Q: An arginine lies on a strand of the target, facing a nanobody's CDR2 loop. What are these two proteins?

A: The target is a RidA family protein from Streptomycetaceae, possibly one domain of it, and the binder is a 112-residue nanobody. Both the complexes and the binding outcomes are computed, not measured.

Q: The target's sequence is MTLDEDLTLIDRLRLREFPAVPGRSGMVESGPGYHIAGLRVSEEFWDADAAEVAEAEEEFTAELTALVQALSLRWGAPETVDLTAQLERSAQGLPVRPPLDTLCGYVPRMQGWRVQGRWIGVGVGQGARELPFQLVAAIGEEGV

The starting binder is EVQLVESGGGLVQAGGSLRLSCVASGISSRLNTMAWYRQPPGNERDWVATILLFATSYADSVKGRFTVSRDNAKNTLYLQMNSLEPEDTATYYCWDYIRGIWGQGTLVTVSS

Computed backbone of the complex, before any changes:
Amino acid sequence: MTLDEDLTLIDRLRLREFPAVPGRSGMVESGPGYHIAGLRVSEEFWDADAAEVAEAEEEFTAELTALVQALSLRWGAPETVDLTAQLERSAQGLPVRPPLDTLCGYVPRMQGWRVQGRWIGVGVGQGARELPFQLVAAIGEEGV
Amino acid sequence: EVQLVESGGGLVQAGGSLRLSCVASGISSRLNTMAWYRQPPGNERDWVATILLFATSYADSVKGRFTVSRDNAKNTLYLQMNSLEPEDTATYYCWDYIRGIWGQGTLVTVSS
Repeated sequence: MTLDEDLTLIDRLRLREFPAVPGRSGMVESGPGYHIAGLRVSEEFWDADAAEVAEAEEEFTAELTALVQALSLRWGAPETVDLTAQLERSAQGLPVRPPLDTLCGYVPRMQGWRVQGRWIGVGVGQGARELPFQLVAAIGEEGV
Repeated sequence: EVQLVESGGGLVQAGGSLRLSCVASGISSRLNTMAWYRQPPGNERDWVATILLFATSYADSVKGRFTVSRDNAKNTLYLQMNSLEPEDTATYYCWDYIRGIWGQGTLVTVSS
């Protein structure tokens, strides 16, 4: 997807009601208190060398940077959200608010905004070395 | 405590089909980054399939025959296995990347 397509999707999702039951439509998963969009997913790296992984990480980081810059023009500077605590809670089976309960498993850090009563975040993650990088956008309730 | 329980294994003739289930239990369980592995008798565990929030991938030996899917409303991971071969005989395990836990396994036996 292009940057303009990402921005359009994020604007649409932040205004969409949260469904009562988890569900998926294309690259968007939604449920009570959340929408999560997979903006881009890389190849997997089961047999890749370190240079191949680093190149993909650089590419996804650059795309995240462009997205953050564009959103910051609209909504101001983001707040950086470190998901380490949420990952620790999730690993212990303790509750974590959506969408962070899902994202903490593969996104270490997000850039977030509070806009018109909702939380909006973007980030890049990789669940394990062999797994793809994922550029994601997420919408949550304001208290996220 | 979060736990994974596989079911759906059994005896099936070559060419047949089975659907395995992996049910997660525990508060706030979500099946976001999961895999199926299998351990043939007397061998090491081999990767079968991985499911992420927005992507799936498969070992070459099962591509086109196996499909991994997820029902988050039921906290259940599925493996649909079609066109089964005797070489698919194994104990099948689900794996949760986030929590670092394995299920107990379910035995699949494919007879010729």

With each chain numbered sequentially, how do they meet?

A: That arginine is Arg24. The binder's CDR2 lies across it and the neighbouring strands, CDR1 reaches the target's Glu29 and Thr102, and CDR3 touches its Ser90 and the loop around Glu130. Each round of swaps is compared with the working design, the best so far.

Q: What would you expect L52F+F54R to do to binding?

A: Probably weaken it greatly. In CDR2, Leu52 rests against the target's Leu131 and Pro132, while Phe54 covers Arg24, Met27, Val28 and Ile36 through Gly38. The variant has no reliable modelled placement. A positive charge plausibly suits that largely nonpolar patch beside Arg24 poorly, but either swap could be responsible.

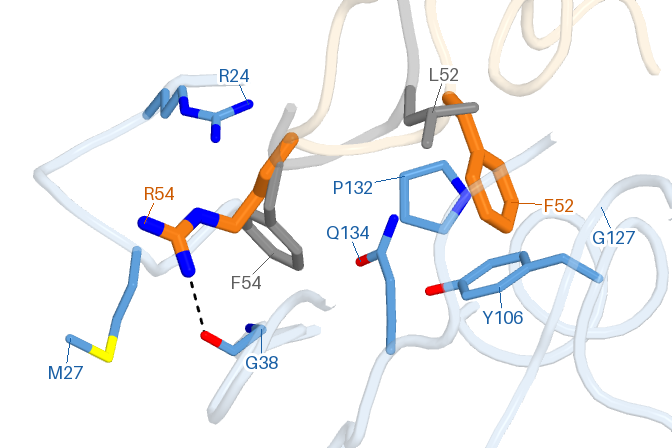
L52F+F54R near the target's Arg24, Met27 and Pro132, with old side chains gray, new ones orange and target residues blue. Dashes in these pictures mark polar contacts in a single prediction; some don't hold up in repeat predictions, and the text doesn't count them.

Q: Would L53F be expected to raise or lower binding?

A: Lower it, most likely. Leu53 in CDR2 lies against the target's Glu29 and Ile36, and its backbone hydrogen-bonds to Arg24. With phenylalanine the complex is too uncertain to read contacts from. The rigid ring may fit less well than a branched chain.

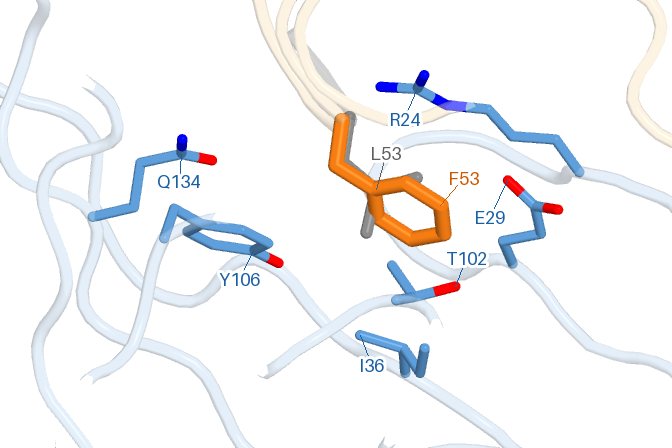
L53F with the target's Arg24, Glu29 and Ile36.

Q: Give a verdict on T50L: is predicted binding tighter, looser or the same?

A: Much tighter, by prediction. Thr50 in CDR2 only grazes the target's Trp46 and Leu131, whereas leucine settles against Glu44 and Leu131. The binder's Ile98 also gains the target's Tyr106, though its Arg30 lets go of Tyr34 and Thr102. Longer nonpolar reach may help in this setting. T50L enters the working design.

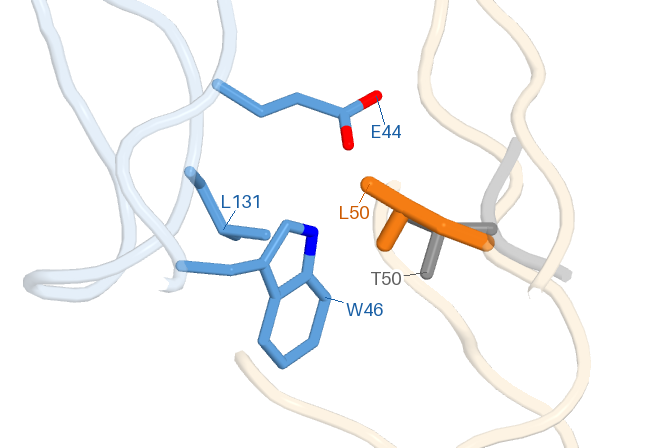
T50L with the target's Glu44, Trp46 and Leu131.

Q: Is the interaction likely to be reinforced by S29R+N32T?

A: No, likely undermined badly. In CDR1, Ser29 hydrogen-bonds to the target's Ser90 and touches Asp101, while arginine finds no lasting partner. Asn32 hydrogen-bonds to the backbone of the target's Thr102, which threonine merely leans on. The lost bonds could explain the drop, even though the binder's Arg30 recovers its earlier contacts.

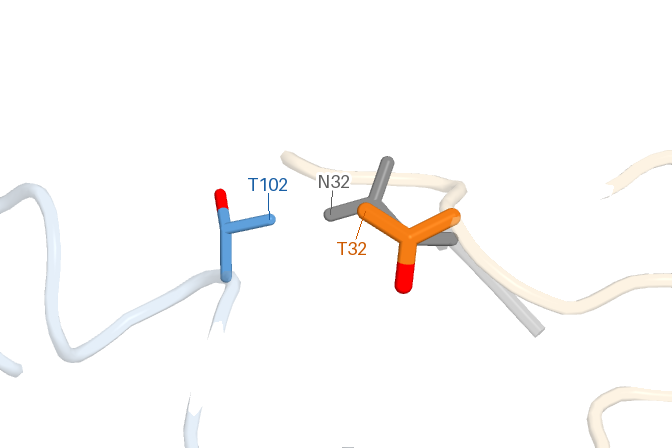
N32T beside the target's Thr102.

Q: What is A55S+I98V expected to do to binding strength?

A: Probably strengthen it. Position 55 in CDR2 stays marginal, brushing the target's Val41 as alanine and Arg24 as serine. In CDR3, Ile98 touches the target's Leu87, Gly105 and Tyr106, and valine keeps only Gly105. Elsewhere, the binder's Arg30 and Asn32 gain hydrogen bonds to Tyr34 and Thr102, while its Leu50 leaves Glu44. The swapped residues' own contacts don't explain the gain. Both are carried forward.

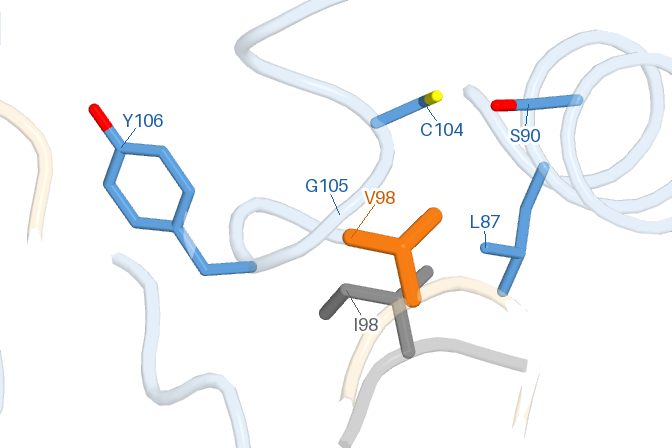
I98V with the target's Leu87, Gly105 and Tyr106.

Q: Relative to that working design, is N32A predicted to raise or lower binding?

A: Lower it sharply, most likely. Asn32 both hydrogen-bonds to the target's Thr102 and nestles against it, while alanine hardly reaches it. As the only swap, this suggests that the amide's reach and polarity matter here.

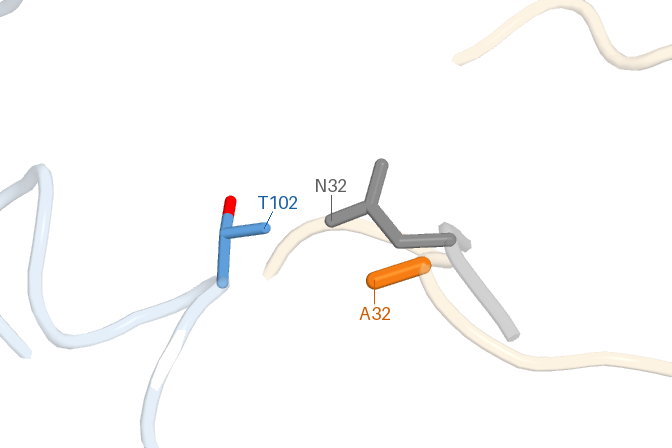
N32A beside the target's Thr102.

Q: Is modelled binding tighter, looser or the same with T33D+S55F?

A: Tighter, in the prediction. Phe55 lies against the target's Val41 and Pro132, nonpolar partners well suited to a ring, where serine made little contact. In CDR1, Thr33 skims the target's Leu131, and aspartate skims Gly105, Tyr106 and Gly127 as well. The binder's Ser28 gains Leu94, while its Asn32 loses some contact with Thr102. The ring is an appealing explanation, but neither swap is isolated. Both join the working design.

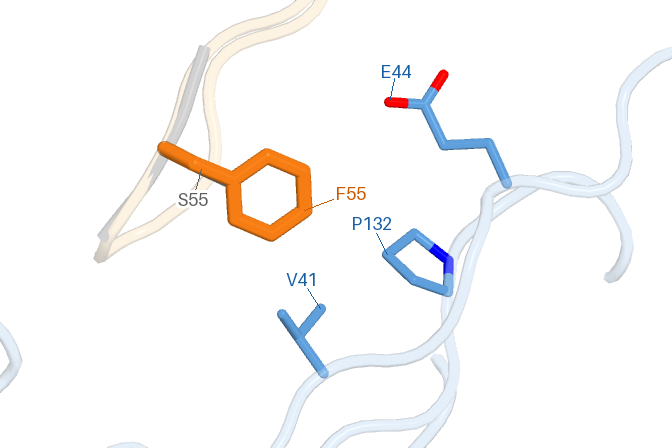
S55F with the target's Val41, Glu44 and Pro132.

Q: Is D33T+V98I likely to reinforce the interaction?

A: No, likely undermine it severely. Both swaps restore starting residues. Thr33 now presses on the target's Tyr106, which aspartate only skimmed, and Ile98 touches Gly105 just as valine does. The binder's Ser28 trades its backbone hydrogen bond with Gly93 for a bond to the Leu94 backbone. These shifts hardly explain so large a drop, but at least one of Asp33 and Val98 appears to matter.

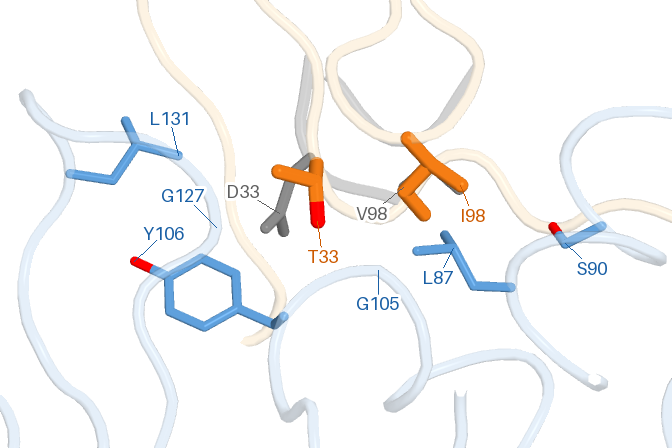
D33T+V98I with the target's Leu87, Gly105, Tyr106 and Leu131.

Q: What do you expect from L50T?

A: Probably little change. Leucine's contact with the target's Leu131 fades to a graze of Trp46 and Leu131, and the binder's Phe54 loses a backbone hydrogen bond to Arg24. Leucine's earlier advantage seems to depend on its surroundings, perhaps because it no longer reaches Glu44 or because Phe55 now adds contact nearby. Leu50 stays.

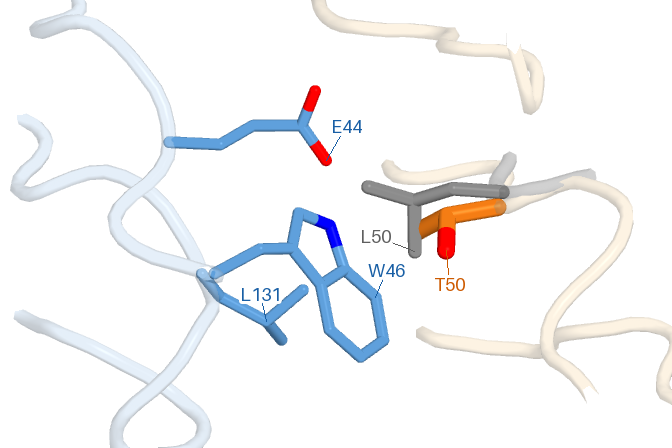
L50T with the target's Glu44, Trp46 and Leu131.

Q: Is L52V expected to raise or lower binding?

A: Lower it considerably, most likely. Leu52 rests on the target's Pro132. Valine instead meets Tyr106, with a backbone hydrogen bond to Gln134. The neighbouring Leu53 leaves the target's Glu29 and Ile36, and the binder's framework Arg70 comes close to the like-charged Arg24. The shorter side chain seems to let CDR2 slip out of place.

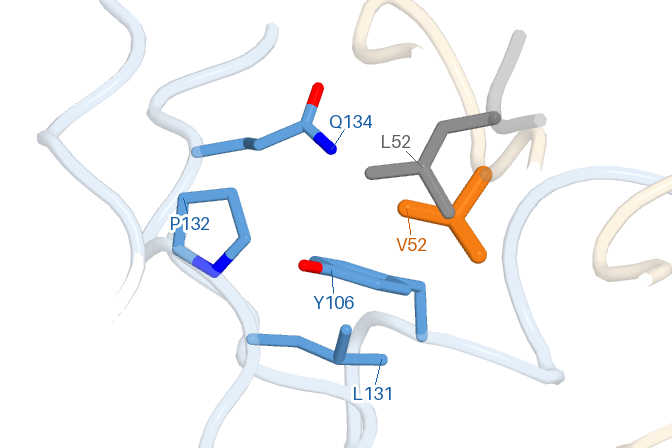
L52V with the target's Tyr106, Pro132 and Gln134.

Q: What is the verdict on I27V?

A: About the same predicted binding. Either residue at this CDR1 position only brushes the target's Gly93, so removing a methyl group presumably costs little. Ile27 stays.

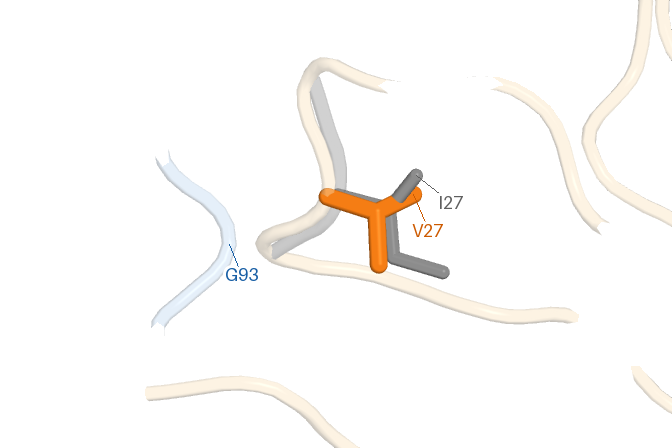
I27V beside the target's Gly93.

Q: Would R30Y+Y97F be expected to reinforce the interaction?

A: No, it is likely undermined heavily. Arg30 in CDR1 forms a salt bridge with the target's Glu29 and hydrogen-bonds to Tyr34 and Thr102, while tyrosine there scarcely reaches Asp101. In CDR3, Phe97 keeps the target's Ala128 and Leu131 but loses Glu130, to which Tyr97 hydrogen-bonds. The binder's Ser28 and Arg99 lose hydrogen bonds too. Both swaps remove polar anchors, so the cost cannot be divided between them.

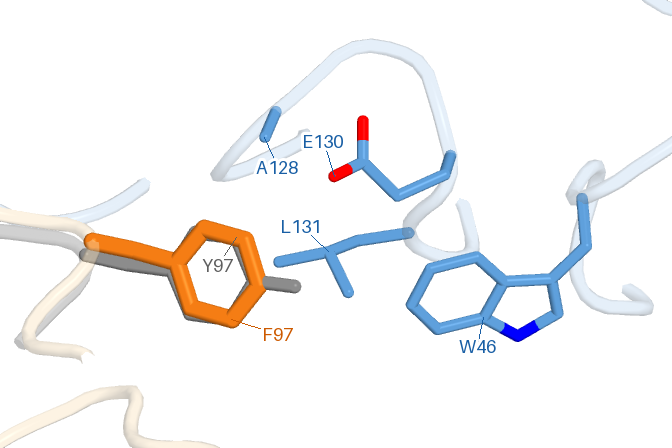
Y97F with the target's Ala128, Glu130 and Leu131.

Q: What is D33K+Y97F predicted to do to binding?

A: Probably weaken it a great deal. Lys33 reaches further than aspartate and hydrogen-bonds to the backbone of the target's Gly105, but Phe97 holds none of tyrosine's contacts steadily. The binder's Arg30 loses its salt bridge with Glu29, and its Ser28 loses Gly93 and Leu94. The new bond apparently cannot make up for this wider disturbance.

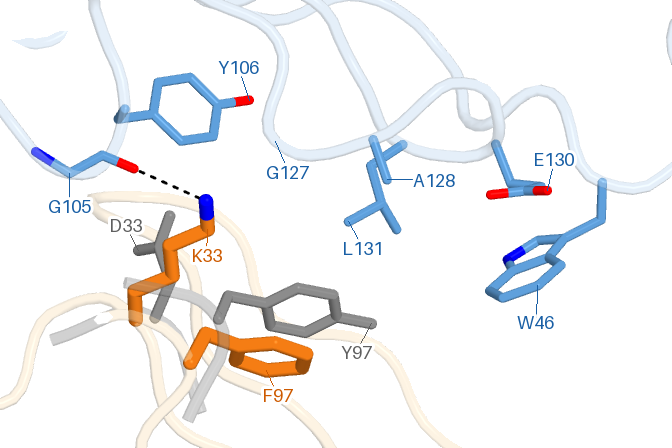
D33K+Y97F with the target's Gly105, Gly127, Glu130 and Leu131.

Q: Would L50P+F54M be expected to raise or lower binding?

A: Lower it steeply, most likely. Leu50 touches the target's Leu131 and Phe54 spans the patch from Arg24 to Gly38, but the variant yields no trustworthy arrangement. Proline may distort the strand leading into CDR2, and flexible methionine may be a poor substitute for a flat ring.

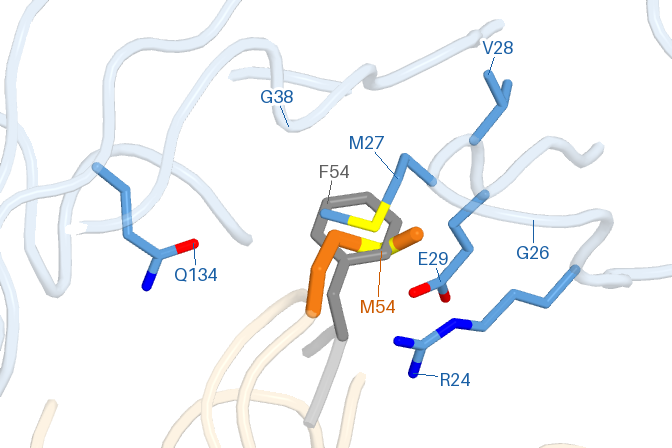
F54M with the target's Arg24, Met27, Val28 and Gly38.

Q: Is computed binding tighter, looser or the same for Y97W?

A: Much looser, as modelled. Tryptophan still lies against the target's Ala128, Glu130 and Leu131, but lacks tyrosine's hydrogen bond to Glu130. The binder's Phe54 also loses its backbone bond to Arg24, and its Arg70 nears that same positive residue. An aromatic ring alone seems insufficient, and tyrosine's size and hydroxyl may both count.

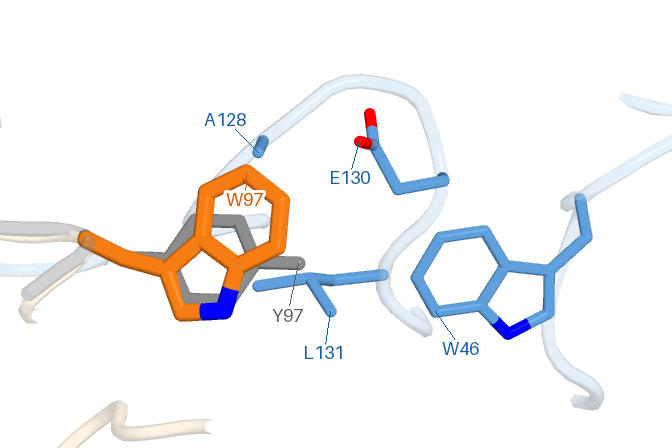
Y97W with the target's Trp46, Ala128, Glu130 and Leu131.

Q: Is the interaction likely to be reinforced by D33R?

A: No, likely undermined to a large degree. Where aspartate hardly makes contact, arginine hydrogen-bonds to the backbone of the target's Gly105 and Gly127, and the binder's Arg70 gains a salt bridge with Glu29. Yet its Ser28 loses its hold on Gly93 and Pro95. As with lysine, a long positive side chain may pull CDR1 away from that target loop.

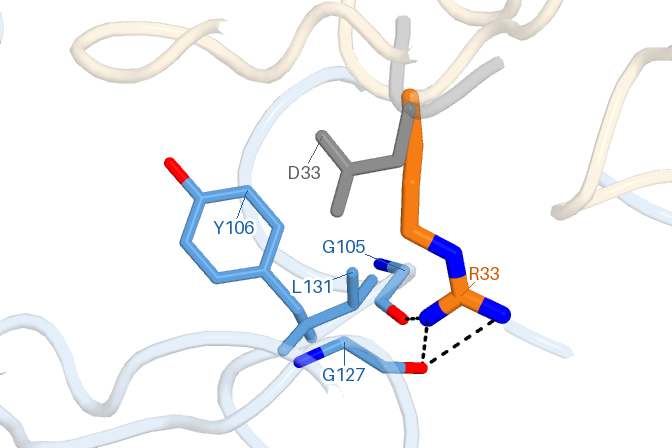
D33R with the target's Gly105, Tyr106, Gly127 and Leu131.

Q: What would you expect of N32Y+F54L?

A: Much weaker binding is predicted. Tyr32 leans on the target's Asp101 and Thr102 without asparagine's hydrogen bond to the Thr102 backbone. Leu54 keeps Arg24, Met27, Val28 and Ala37, but misses Glu29, Ile36 and Gly38, which phenylalanine covers. The binder's Ser28 again slips from Gly93 and Leu94. Either swap could account for the decline.

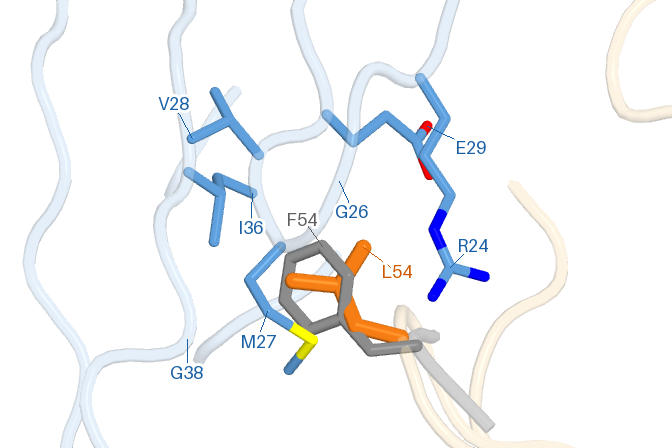
F54L with the target's Arg24, Met27, Val28 and Ile36.

Q: Which design comes out best overall?

A: The working design reached with T33D+S55F, which differs from the start by T33D+T50L+A55F+I98V. It is predicted to bind far better than the start, and its interface is modelled with confidence.

Its sequence is EVQLVESGGGLVQAGGSLRLSCVASGISSRLNDMAWYRQPPGNERDWVALILLFFTSYADSVKGRFTVSRDNAKNTLYLQMNSLEPEDTATYYCWDYVRGIWGQGTLVTVSS

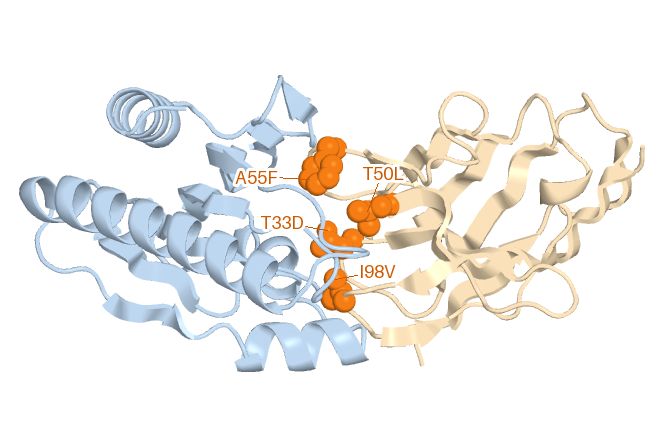
The whole final complex, with the target pale blue, the binder pale orange and the side chains that differ from the start as orange spheres.

Q: What does this target want from a binder?

A: The predictions favor a nonpolar CDR2: Phe54 across the patch by the target's Arg24, Leu53 against Ile36, Leu52 on Pro132, and Phe55 against Val41 and Pro132. Phe54 is only ever replaced alongside another swap, so its case is less direct.

Around that core they favor well-placed polar groups: Arg30 for the target's Glu29, Asn32 for Thr102, Tyr97 for Glu130, and Ser28 against the Gly93 loop. The binder's Trp47, Ser57 and Arg99 add contacts with Trp46, Glu44 and Ser90, though none is varied. Asp33 and Val98 are favored as a pair despite their sparse contacts. In the best design, position 27 tolerates valine and position 50 threonine.

They disfavor shrinking Leu52 or Asn32, putting phenylalanine at 53 or tryptophan at 97, and placing a long positive side chain at 33. New contacts are not expected to help if they displace the ones already holding the loops.